The target is a serine protease from Coriobacteriia.

Target sequence: MYEPSRVLASFYVAGFQFGEGALVLGDLTVGARLEMVLEPDNPHDPSAIALRFAGKRIGYIPAEHNELFATMLYYGHADALECIIQQVSPERSPWHQVRAAVYIADARSVQQ

Starting nanobody (VHH), numbered sequentially rather than by an antibody scheme: AVQLQASGGGFVQPGGSLRLSCAASGFTFSLSLMGWFRQAPGKEREFVSAINGSGDITYYADSVKGRFTISRDNSKNTVYLQMNSLRAEDTATYYCAAQDERYRKNPDPNYWGQGTQVTVSS

A model of the two together, with the target as the first chain:
Amino acid sequence: MYEPSRVLASFYVAGFQFGEGALVLGDLTVGARLEMVLEPDNPHDPSAIALRFAGKRIGYIPAEHNELFATMLYYGHADALECIIQQVSPERSPWHQVRAAVYIADARSVQQ
Amino acid sequence: AVQLQASGGGFVQPGGSLRLSCAASGFTFSLSLMGWFRQAPGKEREFVSAINGSGDITYYADSVKGRFTISRDNSKNTVYLQMNSLRAEDTATYYCAAQDERYRKNPDPNYWGQGTQVTVSS
Repeated sequence: MYEPSRVLASFYVAGFQFGEGALVLGDLTVGARLEMVLEPDNPHDPSAIALRFAGKRIGYIPAEHNELFATMLYYGHADALECIIQQVSPERSPWHQVRAAVYIADARSVQQ
Repeated sequence: AVQLQASGGGFVQPGGSLRLSCAASGFTFSLSLMGWFRQAPGKEREFVSAINGSGDITYYADSVKGRFTISRDNSKNTVYLQMNSLRAEDTATYYCAAQDERYRKNPDPNYWGQGTQVTVSS
């Protein structure tokens, strides 16, 4: 049976080195969920989407991916999206320590 | 305009030392992550070292740990790379890179210098 991929974007978490990410780096695991939070008051990018783990901002979705996701979040469709850690590499450069992906949720299987 | 100007490269014998400097302008240096990358001919550019804005967190590639030391002087808008115990495999063009906090959501350094050549040869 044909089944399209649910991955909408995959990226290194931007700005990880500027947030509270160092405080939680040891707790980050592949498969963990990240909360996507709009930052409309962000003076550098009004479509910015912050990523949080355990209440701490660890970085951002890169700006090149923001337009669709920010629109979906603004209009209340957060449940359609899941942001999941794909890779944690504490030994790499600060720009390449955490990869994540945004998935479209599979609403077809929620009903029971 | 943002400028990153790397200098201090040169020709040195194995076991020798060099100190690279990168002078920065056009952004808030004290809030920026600064880094060094290098690229040998025919190879991909690789990470060498980085330092956060306050200077209290440093990062090193495994291949340079214990031999290279990154530092910064925020009063001079300059980042340094002290390279000791140099080896032939350290031969490369060394690039200064920066990520301004205004672009904290970018997944890579925003700004790149032109590079300075380091050649380690007997």

All structures and binding effects described here are predicted by computation, and none has been measured.

The first mutant has glutamine in place of Arg104 and leucine in place of Lys105, both in the binder's CDR3. It scores far above the starting design. Gln104 keeps the backbone hydrogen bond to target Gly15 and the contacts with target Phe18 and Tyr60, without putting a positive charge beside target Arg57. Leu105 gives up a salt bridge to target Asp45 but still lies against that residue and Tyr60, and it adds contacts with target Ala48 and Ala63, including a backbone hydrogen bond to the latter. Less repulsion and a closer nonpolar fit may both contribute. Both replacements are carried forward.

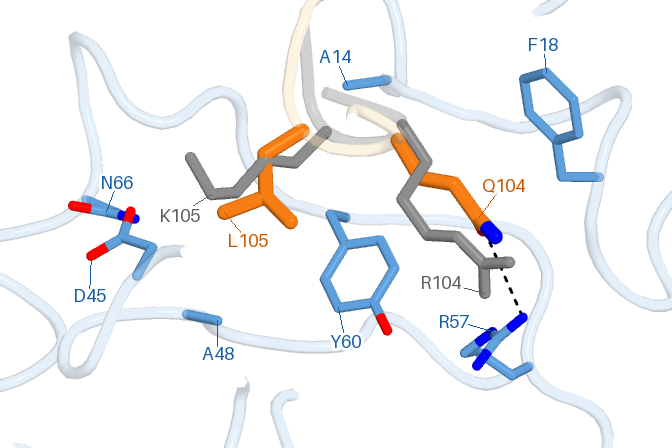
Glutamine in place of Arg104 and leucine in place of Lys105, with old side chains gray, new ones orange, and target residues, including Asp45, Arg57 and Tyr60, blue. Dashes in these pictures mark polar contacts in a single prediction; a bond that most other predictions lack is treated as absent in the text.

With methionine in place of Leu31 in CDR1 and isoleucine in place of Leu105, the mutant is inferior by the score to the best design so far. Either side chain at binder position 31 only grazes target Phe18. Ile105 meets the same target residues as leucine but lacks the backbone hydrogen bond to Ala63. Isoleucine branches next to the backbone, a shape that may fit this site less well, although the methionine could share the cost.

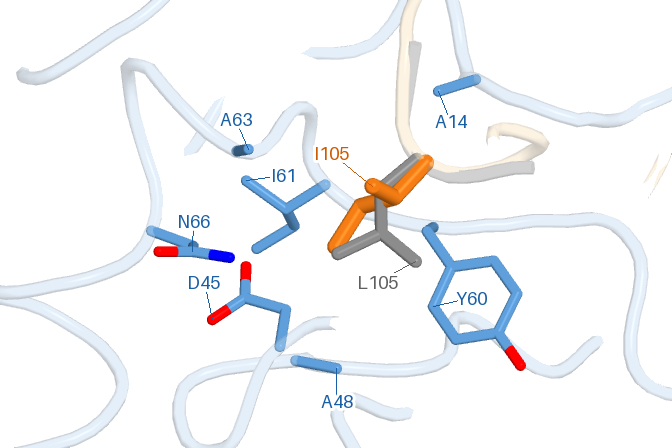
Isoleucine in place of Leu105, among target Asp45, Ala48, Tyr60 and Ala63.

Tyrosine in place of Glu101, alanine in place of Arg102 and threonine in place of Pro107, all in CDR3, leave the score essentially unchanged. Tyr101 and Ala102 inherit the contacts with target Phe18 and His44, respectively. Thr107 reaches target Tyr12 and Ala14 as well as Pro62, which the proline already touched. That wider contact either adds little or is offset by the other replacements, and none of the three is adopted here.

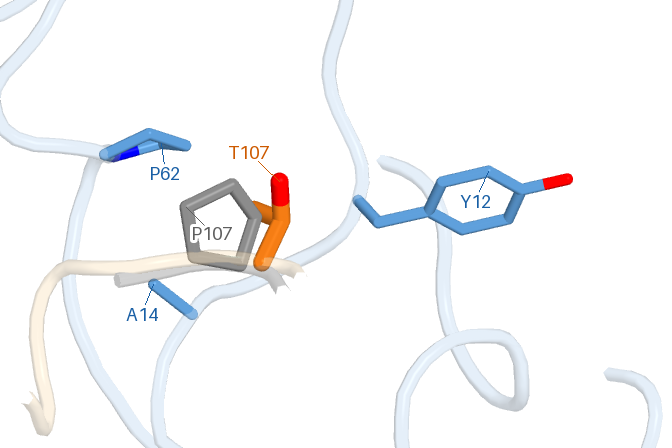
Threonine in place of Pro107, beside target Tyr12, Ala14 and Pro62.

For tyrosine in place of Gln99 together with valine in place of Pro109, both in CDR3, the predicted effect is strongly negative. No reliable model of the complex emerges, so the new contacts are unknown. In the best design so far, Gln99 hydrogen-bonds to target Gln17 and Trp95 and lies against Phe18, while binder Pro109 rests on the same tryptophan. A bulky ring probably cannot reproduce the glutamine's bonding geometry, but the two replacements are not separated.

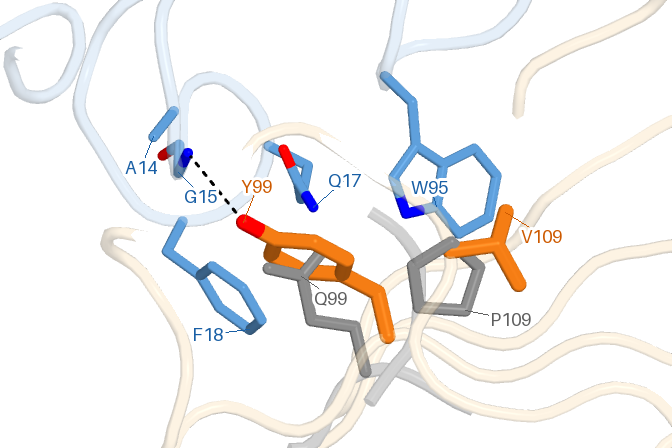
Tyrosine in place of Gln99 and valine in place of Pro109, with target Gln17, Phe18 and Trp95.

The next mutant combines lysine in place of Tyr59 in CDR2 with serine in place of Asp100 and valine in place of Leu105 in CDR3. It scores below the best design so far. Lys59 still meets target Pro94, and binder position 100 stays at the fringe of target Phe18. Val105 keeps the backbone hydrogen bond to target Ala63 but no longer reaches Ala48. The shorter side chain may underfill this site, and lysine may be a poorer partner for proline than an aromatic ring.

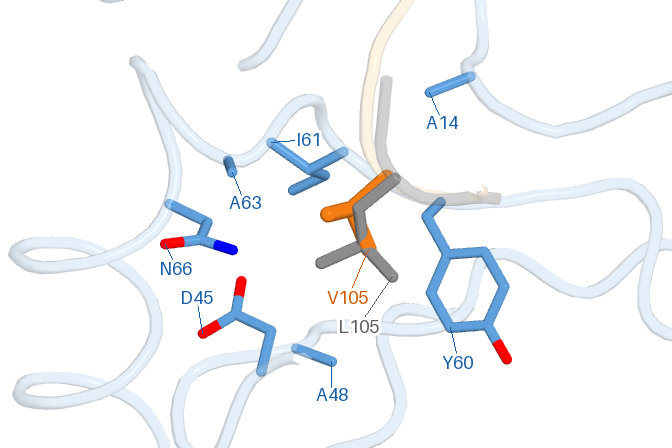
Valine in place of Leu105, with target Asp45, Ala48, Tyr60 and Ala63.

Lysine in place of Leu33 in CDR1, paired with tyrosine in place of Asp100, gives a mutant that is far inferior by the score. The binder can no longer be placed on the target with confidence. Leu33 lies against target Gln17, Pro94 and Trp95, whereas Asp100 makes only glancing contact with target Phe18. Burying a charge against the proline and tryptophan rings is a plausible cause, though the added bulk at position 100 cannot be excluded.

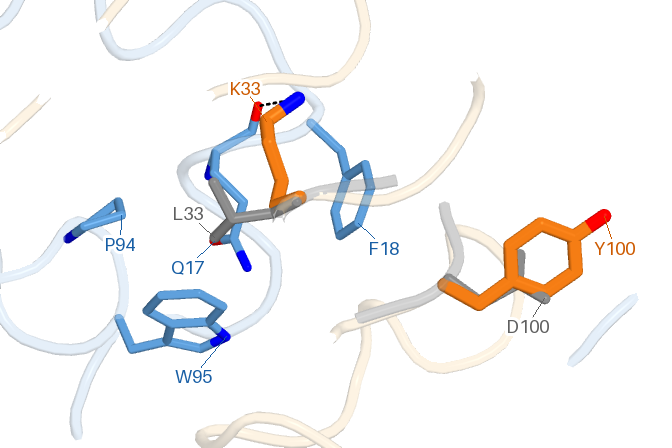
Lysine in place of Leu33 and tyrosine in place of Asp100, near target Gln17, Phe18, Pro94 and Trp95.

Tyrosine in place of Leu31 and isoleucine in place of Leu105 have a negative predicted effect. Tyr31 hardly engages target Phe18, although binder Leu33 now touches it. Ile105 loses both the contact with target Ala48 and the backbone hydrogen bond to Ala63. Isoleucine has now scored lower alongside two different residues at peripheral position 31, which suggests a preference for leucine at 105 without isolating it.

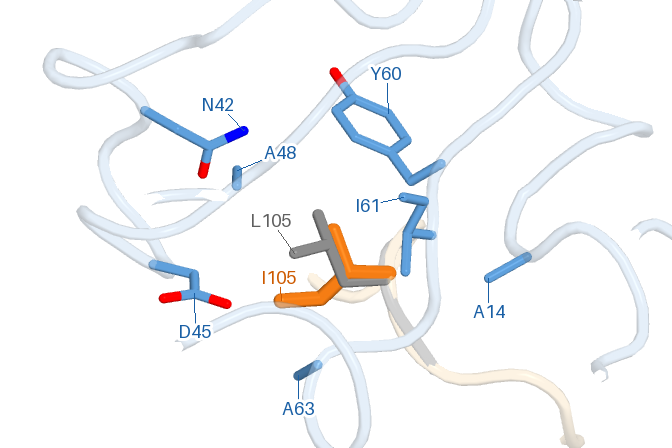
Isoleucine in place of Leu105, shown with target Asn42, Asp45, Ala48, Tyr60 and Ala63.

A mutant with phenylalanine in place of Leu31, tryptophan in place of Tyr59 and valine in place of Pro109 scores below the best design so far. Trp59 stays on target Pro94, extends to Gln17 and hydrogen-bonds to Gln97. Val109 retains the contact with target Trp95, Phe31 remains marginal, and binder Leu33 picks up target Phe18. The interface gains contacts, so they do not explain the decline.

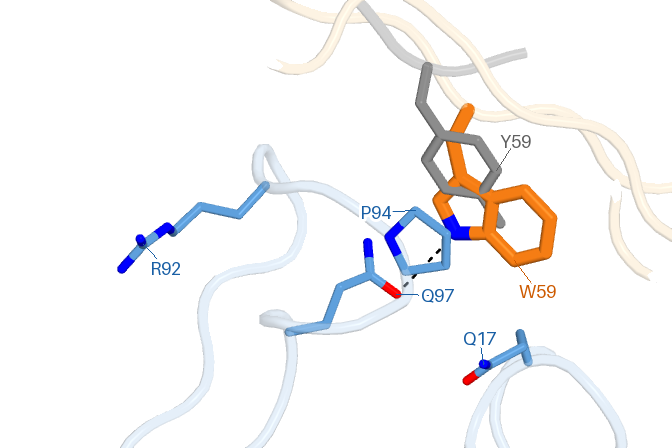
Tryptophan in place of Tyr59, beside target Gln17, Pro94 and Gln97.

With valine in place of Tyr59, aspartate in place of Gln99 and valine in place of Asp100, the predicted effect is negative. Asp99 preserves the hydrogen bonds to target Gln17 and Trp95, and Val100 stays peripheral, but Val59 only skims target Pro94 and its surroundings. Elsewhere, binder Phe47 and Ala50 lose target Trp95, and binder Glu101 loses target Phe18. Binder Tyr103 gains target Pro43, while binder Arg102 approaches the like charge of target Arg57. Looser packing and repulsion could each contribute, even with the hydrogen bonds at position 99 intact.

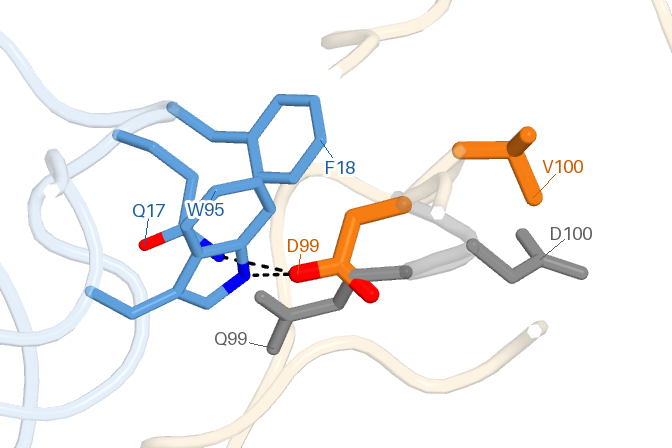
Aspartate in place of Gln99 and valine in place of Asp100, with target Gln17, Phe18 and Trp95.

Another CDR3 mutant carries tryptophan in place of Glu101, leucine in place of Asn106 and tyrosine in place of Pro109. It scores far below the best design so far and yields no dependable bound structure. Before replacement, Glu101 rests on target Phe18, Pro109 rests on target Trp95, and Asn106 brushes target Ala14 and Gly15. Large aromatic side chains may crowd the target's own rings, but no single replacement can be blamed.

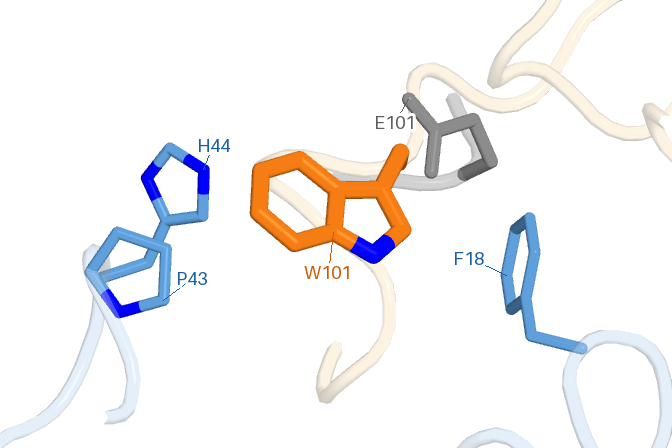
Tryptophan in place of Glu101, near target Phe18, Pro43 and His44.

Isoleucine in place of Gln99 and threonine in place of Asn106 have a large negative predicted effect. The binder's position on the target becomes uncertain. Asn106 has little contact to lose, whereas an isoleucine side chain cannot make the hydrogen bonds that Gln99 forms with target Gln17 and Trp95. Position 99 is therefore the likelier cause, particularly as the aspartate mutant retains both those bonds and a defined complex.

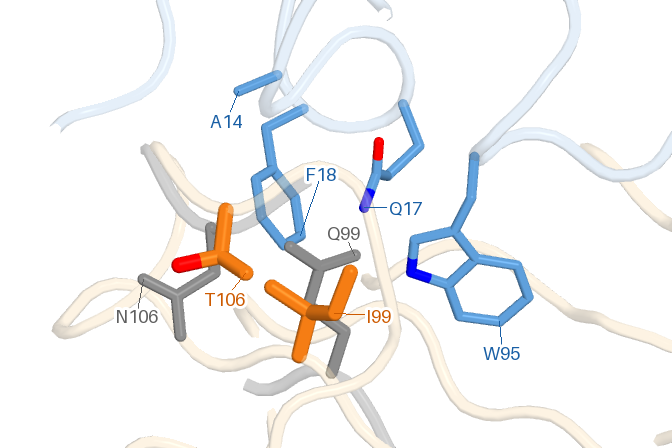
Isoleucine in place of Gln99 and threonine in place of Asn106, with target Ala14, Gln17, Phe18 and Trp95.

Serine in place of Asn106, threonine in place of Pro107 and glutamate in place of Asp108 alter a continuous stretch of CDR3. This mutant is superior by the score. Ser106 remains at the edge of target Ala14 and Gly15, and Glu108 only grazes target Trp95. Thr107 again adds target Tyr12 and Ala14 to the contact with Pro62. That is the clearest structural gain, but it also appears in the earlier neutral mutant, so the neighboring replacements may matter. All three enter the best design so far.

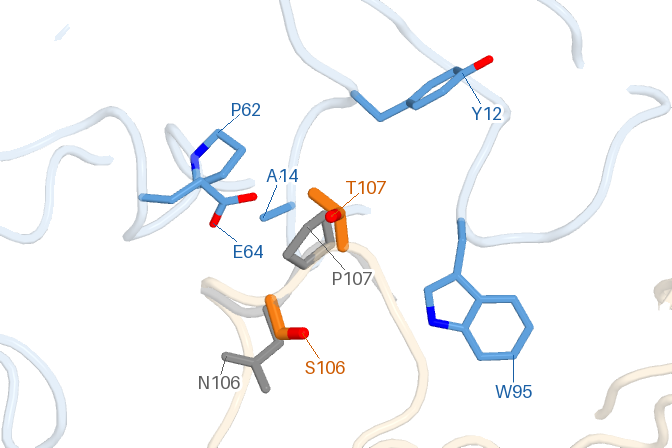
Threonine in place of Pro107 and serine in place of Asn106, beside target Tyr12, Ala14 and Pro62.

With tryptophan in place of Tyr59, serine in place of Arg102 and arginine in place of Thr107, the mutant scores far below this updated design. Trp59 touches target Gln17 as well as Pro94, and Ser102 maintains the contact with target His44. Arg107 stays against target Pro62 and forms a salt bridge with Glu64, but leaves Tyr12 and Ala14. The ion pair may be a poor exchange for that close packing, although tryptophan at 59 also figures in an earlier decline.

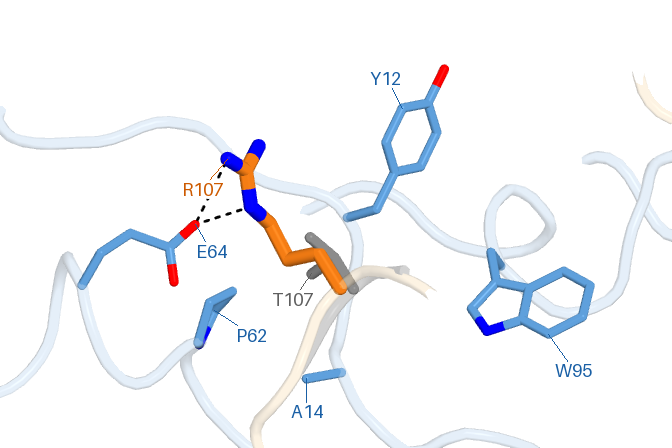
Arginine in place of Thr107, with target Tyr12, Ala14, Pro62 and Glu64.

Phenylalanine in place of Ser32 in CDR1 is combined with lysine in place of Gln99 and isoleucine in place of Asp100. The predicted effect is strongly negative, and no trustworthy arrangement of the complex results. Binder Ser32 and Asp100 scarcely touch target Phe18, so suspicion again falls on position 99. Lysine is longer than glutamine, is positively charged and cannot accept a side-chain hydrogen bond, any of which may disturb the pairing with target Gln17 and Trp95.

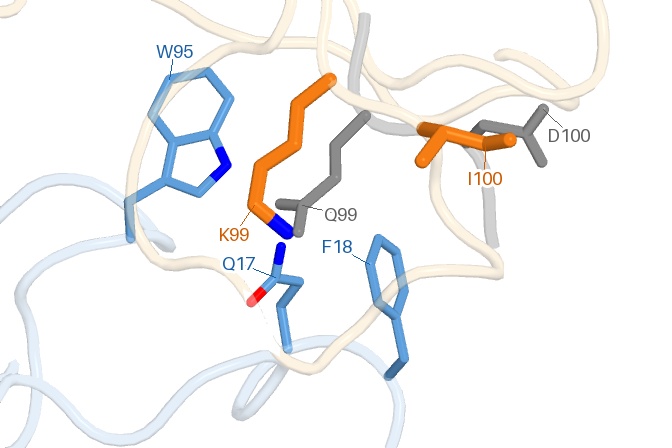
Lysine in place of Gln99 and isoleucine in place of Asp100, near target Gln17, Phe18 and Trp95.

Isoleucine in place of Leu105 and leucine in place of Pro109 make the design far inferior by the score. Here Ile105 keeps the backbone hydrogen bond to target Ala63 but misses Ala48. Leu109 still lies on target Trp95, binder Leu33 loses target Pro94, and binder Arg102 gains a backbone hydrogen bond to target His44. The drop exceeds those of the other Ile105 mutants, suggesting that proline's compact, rigid ring at 109 helps seat the loop.

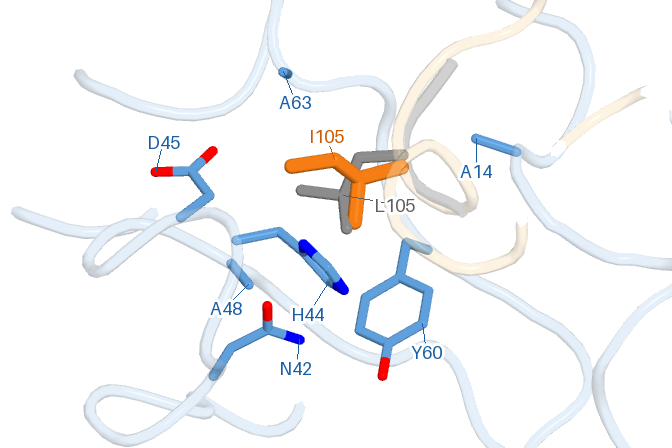
Isoleucine in place of Leu105, with target His44, Asp45, Ala48, Tyr60 and Ala63.

For threonine in place of Leu33 in CDR1 and asparagine in place of Tyr103 in CDR3, the predicted effect is positive. Thr33 keeps the contacts with target Gln17 and Trp95 and gives up Pro94, while neither residue at binder position 103 touches the target consistently. A small, uncharged polar side chain may sit comfortably beside target Gln17, but the contacts offer no clear explanation. Both replacements are carried forward.

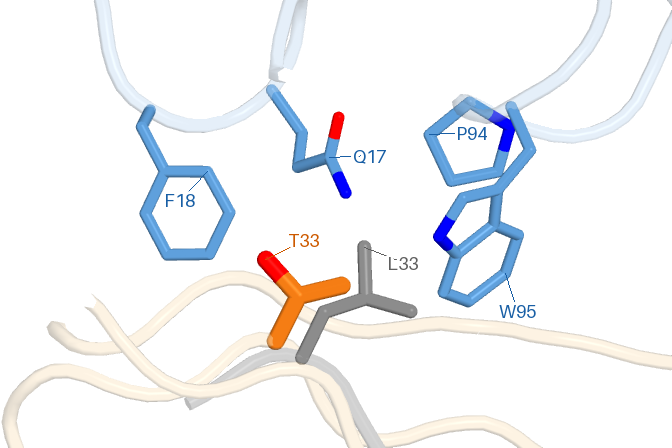
Threonine in place of Leu33, among target Gln17, Phe18, Pro94 and Trp95.

A CDR2 mutant with phenylalanine in place of Ala50 and methionine in place of Tyr59 scores below the best design so far. Met59 retains the tyrosine's contacts with target Pro94 and Gln97, and Phe50 adds target Gln17 to Pro94 and Trp95. However, binder Thr33 and Phe47 both lose target Trp95, with Thr33 now touching target Phe18. The larger ring at position 50 may displace its neighbors from the tryptophan. Neither replacement is kept.

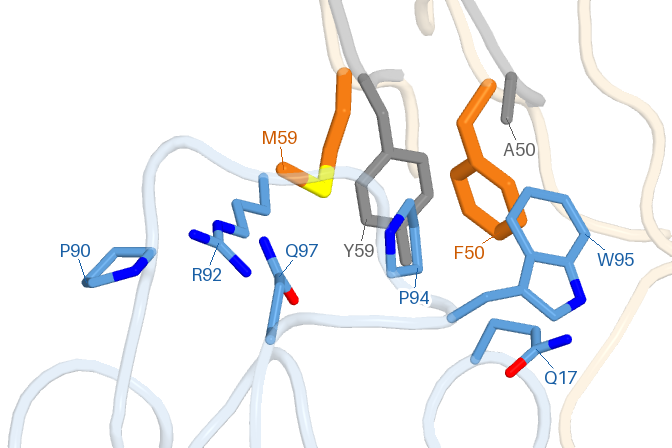
Methionine in place of Tyr59 and phenylalanine in place of Ala50, with target Gln17, Pro94, Trp95 and Gln97.

The best design overall differs from the start by Thr33, Asn103, Gln104, Leu105, Ser106, Thr107 and Glu108. It scores far above the starting nanobody, and its interface is modelled with confidence.

Final sequence: AVQLQASGGGFVQPGGSLRLSCAASGFTFSLSTMGWFRQAPGKEREFVSAINGSGDITYYADSVKGRFTISRDNSKNTVYLQMNSLRAEDTATYYCAAQDERNQLSTEPNYWGQGTQVTVSS

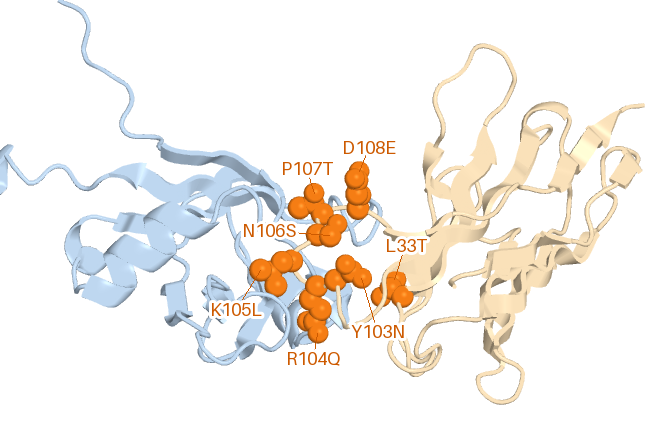
The whole final complex, with the target pale blue, the binder pale orange and the side chains that differ from the start as orange spheres.

The predictions favor a binder that surrounds target Trp95 without crowding it, using Thr33, Ala50, Pro109 and framework residues Phe37 and Phe47, with Tyr59 against target Pro94 and Gln97. At binder position 99 they favor glutamine, hydrogen-bonded to target Gln17 and Trp95. Further along CDR3, they prefer an uncharged polar residue at 104, where glutamine bonds to the backbone of target Gly15 and, in the final model, to Arg57. Leucine at 105 suits the site formed by target Asp45, Ala48, Tyr60 and Ala63, and a compact threonine at 107 spans target Tyr12, Ala14 and Pro62.

Because every mutant combines replacements, the preferences at single positions are inferences. The predictions disfavor lysine at binder position 33, positive charge near target Arg57, and aromatic, aliphatic or positively charged residues at 99. They also weigh against isoleucine or valine at 105, arginine at 107, added bulk at 50, and replacement of Tyr59 or Pro109. An extra salt bridge or hydrogen bond does not ensure better predicted binding, especially when existing packing is lost.